The target is the sigma-24 subunit of RNA polymerase from Kangiella, a member of the ECF subfamily of sigma factors, which direct the polymerase to particular promoters. The binding site is a largely helical surface, with some adjoining loops, and the binder is a 63-residue minibinder. The structures and binding effects described here are all computed, and none has been measured.

The target sequence, which may cover only one domain of the protein, is: MSFATPCSKKLIKQALAGDRTAYGQIYNIYKQPVYSLAYRMLQNPDAALDILQQVFLKLMTRLSDVKDPSKLGSWLKRVTYNCVIDHIRGNGREVVGFEDDHFVNDTFSAQHQSFADYDLDTLLQALSVRERAVLILFSIEEYTHQEIASEMGISESNSKQIYSRSLKKLSQLARLERYSGKEVNSYE

The starting binder is: MDKEIPAKILFKFLYGFKYLKKDFDKEEIIEFLRKQFKKNGIDVSDEEFDKIVEFFQKIIEKA

At the outset, the binder's first helix makes most of the contacts. Its F11 sits among target L120, L124, L135, S139, I140 and L170, with Y15 and Y19 beside target R40. The third helix reaches target E177 and Y179. Each variant is built on the running best and compared with it, and mutations always refer to binder positions.

The first variant, K8->Q/Y15->F, is predicted to diminish binding. Both sites lie in the first helix. Q8 largely loses the lysine's contact with target L167, while F15 keeps the tyrosine's packing but lacks the hydroxyl that bonded to target R40. The binder also shifts position, and neither mutation can be blamed alone.

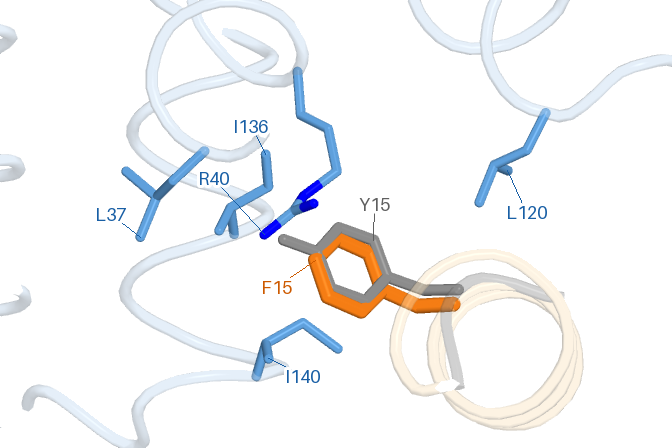
Y15->F is shown with target L37, R40, L120, I136 and I140, with the old side chain gray, the new one orange and target residues blue, as in all the close-ups. These views use one predicted model apiece and draw its polar contacts as dashes; only those that persist from model to model count as bonds in the text.

L14->I/Y19->F, in the same helix, is also predicted to diminish binding. I14 still touches target L120 but no longer F115, and F19 gives up both a hydrogen bond to target D121 and packing against L124. Even conservative substitutions can thin an interface, and the starting design remains the running best.

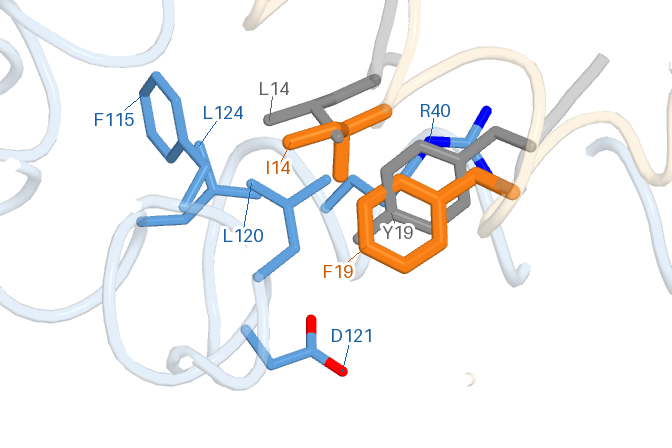
Y19->F and L14->I are shown with target R40, F115, L120, D121 and L124.

P6->L is predicted to boost binding. The proline, early in the first helix, had no lasting contact, whereas leucine reaches target L176 and Y179. Covering these hydrophobic side chains probably explains the gain, although binder L10 and F55 lose contacts elsewhere. This variant becomes the running best.

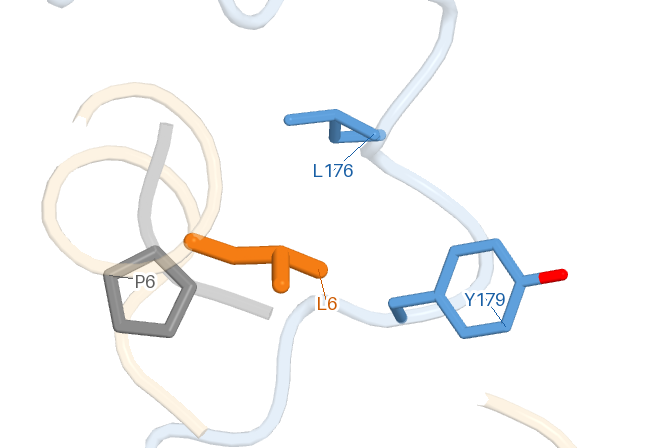
P6->L is shown with target L176 and Y179.

With K3->P/Y15->W, the prediction is a further boost to binding. K3 only grazed the target, but P3 rests against target L176 and E177, at the start of a helix where proline is easily accommodated. W15 gives up the hydrogen bond to target R40 and contact with L120, yet its larger ring reaches L37 while still covering R40, I136 and I140. Binder M1 also gains a backbone hydrogen bond to target S180. The two mutations are carried forward together, their separate contributions unknown.

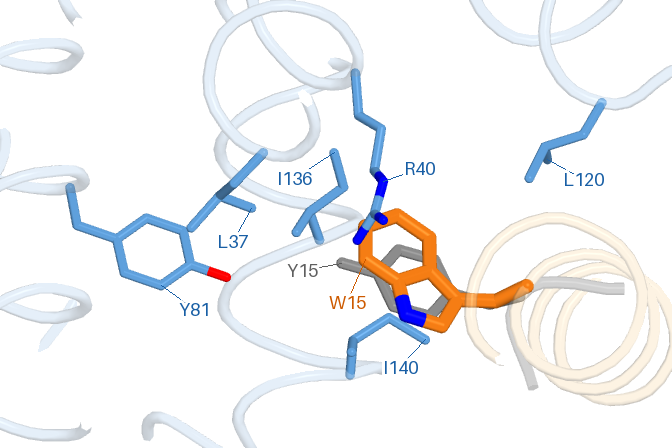
Y15->W is shown with target L37, R40, Y81, L120, I136 and I140.

Next comes E4->K/K18->Q/K62->R, which is predicted to boost binding. In the first helix, K4 keeps the packing on target L167 and K168 and adds a hydrogen bond to S164. Q18 trades salt bridges with target D119 and D121 for hydrogen bonds to the backbone of Y118 and L120, a plausible fit for its amide. Position 62, in the third helix, has no persistent contact either way. No single mutation can be credited, and all three enter the running best.

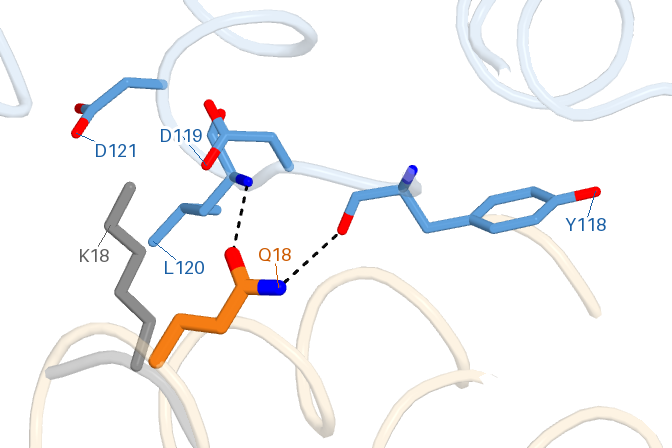
K18->Q is shown with target Y118, D119, L120 and D121.

In the third helix, E47->Q/E48->F is predicted to leave binding essentially unchanged. Position 47 stays out of contact, while F48 gains packing on target Y179 and E183. The loss of binder M1's backbone bond may offset that gain, and the mutations are not kept.

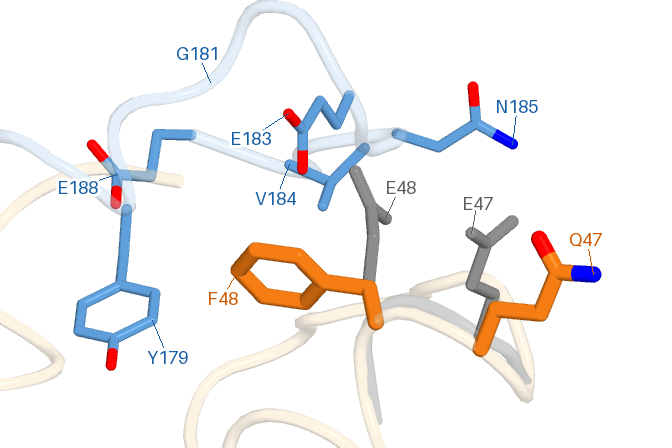
E48->F and E47->Q are shown with target Y179, G181, E183, V184, N185 and E188.

P3->Q/W15->L/K39->H is predicted to diminish binding sharply. The variant has no reliable modelled placement, so its new contacts cannot be described. It removes the proline against target L176, E177 and S180, the tryptophan over target L37, R40, I136 and I140, and a second-helix salt bridge to target E142. Any of these losses could contribute.

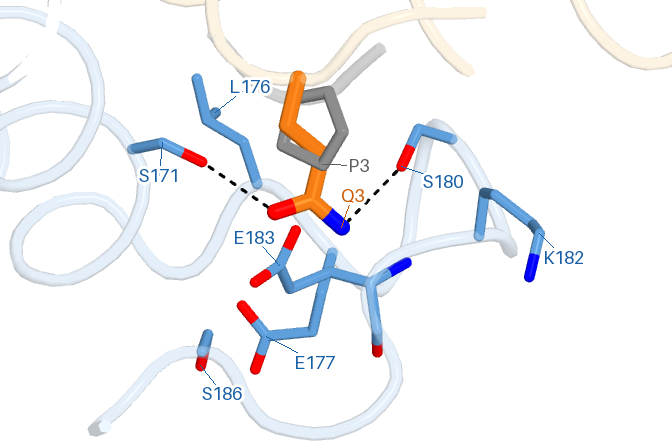
P3->Q is shown with target S171, L176, E177, S180, K182, E183 and S186.

On its own, Y19->D is predicted to diminish binding. The tyrosine lay against target S36 and R40 and hydrogen-bonded to the backbone of L37. Aspartate offers only a salt bridge to R40, and binder Q18 also loses its bond to target Y118. An ion pair is apparently a poor exchange for the ring's packing and the hydroxyl's reach.

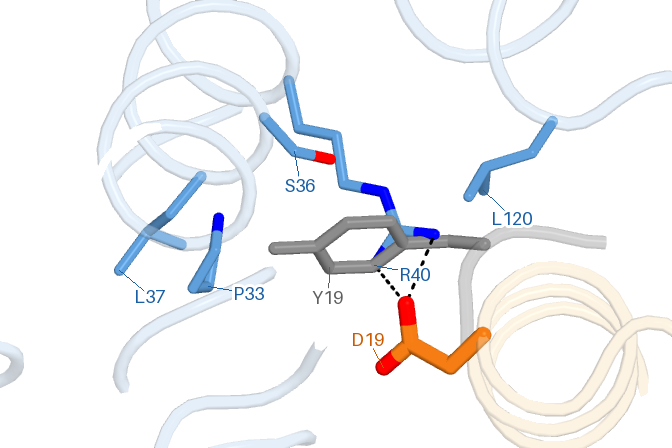
Y19->D is shown with target P33, S36, L37, R40 and L120.

Predicted binding holds about steady with K51->D. Both side chains merely brush target Y179, so this third-helix position seems peripheral enough to tolerate a charge reversal. Binder M1's backbone bond disappears again without an evident penalty, and the running best stands.

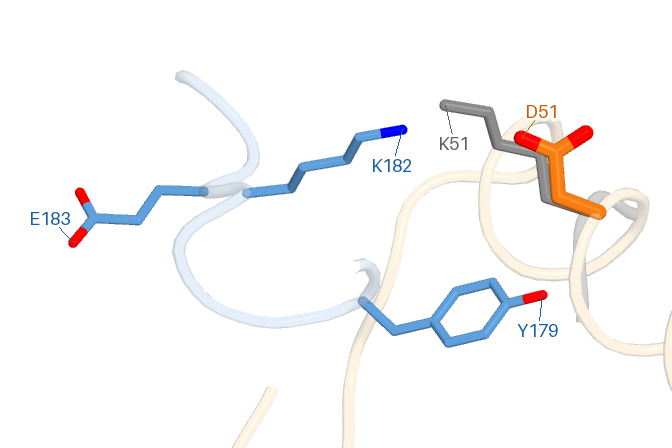
K51->D is shown with target Y179, K182 and E183.

The variant W15->F/S45->V is predicted to diminish binding. The smaller ring touches target R40, L120 and I140 but no longer L37 or I136. Nearby, binder F11 also loses I136, and Y19 moves from target S36 and L37 toward L120 and D121. Since loop position 45 has no regular contact before or after, the tryptophan's removal is the likelier cause, though it is not isolated.

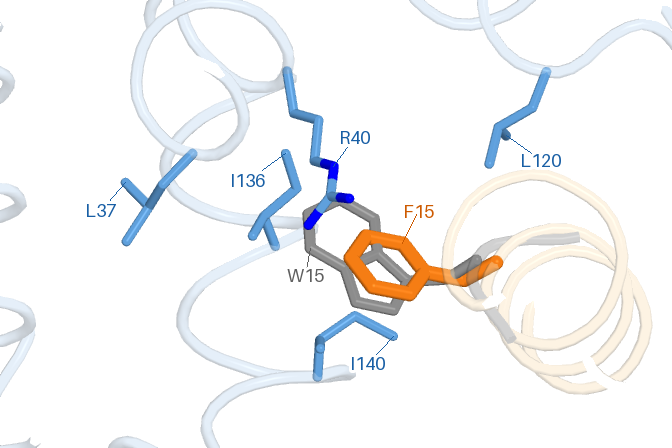
W15->F is shown with target L37, R40, L120, I136 and I140.

W15->R changes that position alone, and it too is predicted to diminish binding. Of the tryptophan's partners, arginine retains only target I140, and it brings a positive charge near target R40. Binder F11 loses target L124, I136 and L170 as well, suggesting that the broad ring both covers its own patch and helps seat its neighbor.

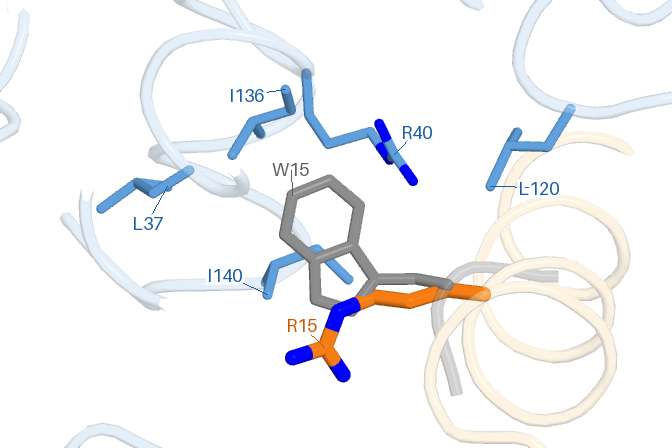
W15->R is shown with target L37, R40, L120, I136 and I140.

For P3->Q/F55->W/I59->F, the model again predicts diminished binding. Q3 gains a hydrogen bond to target S171 but leaves L176 and S180. In the third helix, W55 keeps target L176 and Y179 but loses Y118, which F59 touches as the isoleucine did. Binder L10 and L14 also lose contact with target L176 and Y118, respectively, so the bulkier rings may disturb the fit, although Q3 could share responsibility.

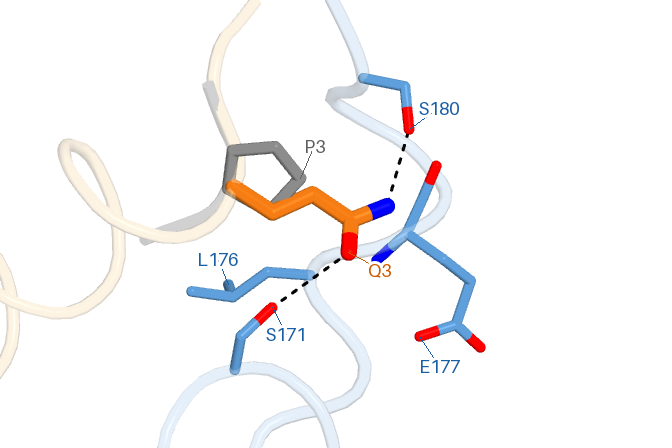
P3->Q is shown with target S171, L176, E177 and S180.

K51->H makes no appreciable difference to predicted binding. Histidine lies against target Y179 more fully than lysine did, but added contact at this edge brings no clear benefit, and lysine is retained.

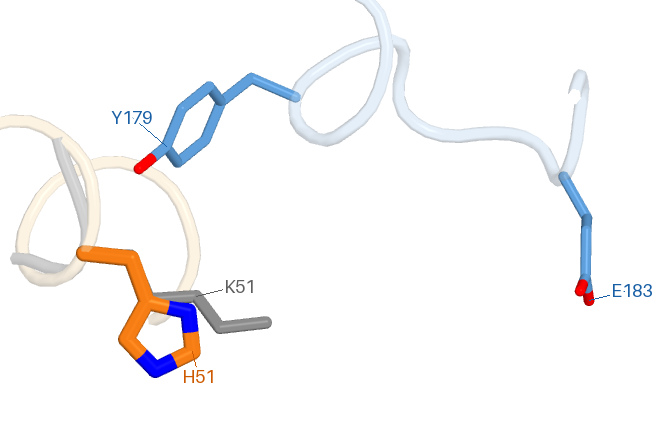
K51->H is shown with target Y179 and E183.

Y19->M/F55->H is predicted to diminish binding greatly. M19 keeps only target R40, losing S36 and the bond to L37. H55 forms hydrogen bonds to target Y179 and the backbone of A174 but leaves Y118, as do binder L14 and Q18. The new polar contacts seem unable to replace the packing of the original rings, though the two mutations' effects cannot be separated.

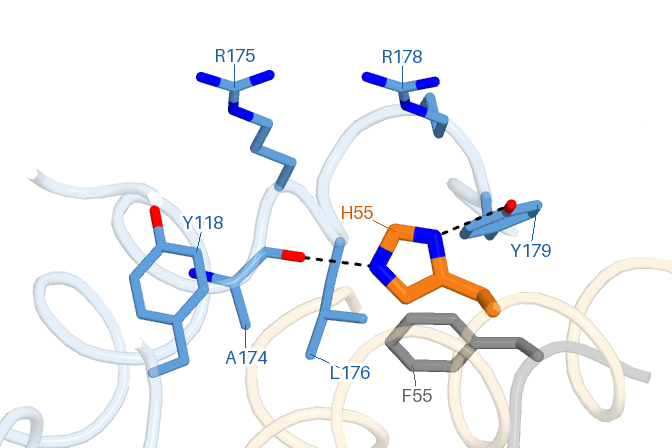
F55->H is shown with target Y118, A174, R175, L176, R178 and Y179.

A large drop in binding is predicted for L14->A/Q18->N/K51->F. Alanine loses target Y118 and scarcely reaches L120, and the shorter N18 no longer bonds to their backbone. Binder F55 and I59 lose Y118 too, while F51 adds packing on target Y179. Because position 51 tolerated other substitutions, the shortened side chains at 14 and 18 are the likelier cause.

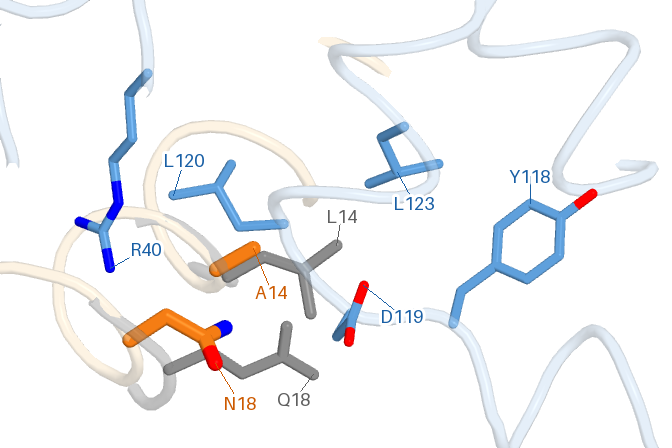
Q18->N and L14->A are shown with target R40, Y118, D119, L120 and L123.

The best design overall carries K3->P/E4->K/P6->L/Y15->W/K18->Q/K62->R. It has a confidently modelled interface and is predicted to bind far better than the starting design.

Its sequence is: MDPKILAKILFKFLWGFQYLKKDFDKEEIIEFLRKQFKKNGIDVSDEEFDKIVEFFQKIIERA

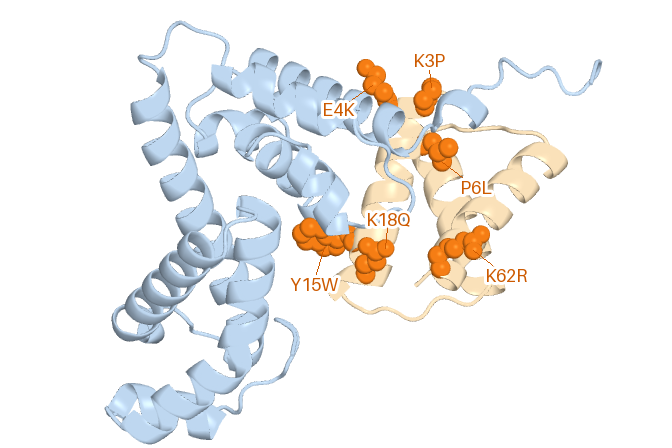
The final complex is shown with the target pale blue, the binder pale orange and the side chains that differ from the start as orange spheres.

For this target, the predictions favor a first helix with large hydrophobic side chains at its center. Binder F11, never itself varied, occupies the patch around target L124, L135, I136 and L170. Beside it, tryptophan is preferred at 15 to span target L37, R40, I136 and I140, and tyrosine at 19 to combine packing with a backbone hydrogen bond. Leucine at 6 covers target L176 and Y179, supported by binder P3 and F55. Around target Y118 and L120, the favored arrangement pairs binder L14 and I59 with a glutamine at 18 long enough to reach the backbone. Binder K4 and K39 supply polar contacts to target S164 and E142, although their individual value is untested.

The predictions argue against smaller or charged residues at 15 and 19, and, less directly, against shortening 14 and 18 or replacing F55. Loss of contact with target Y118 recurs among the weaker variants, while extra aromatic contact from binder positions 48 and 51 offers no evident advantage.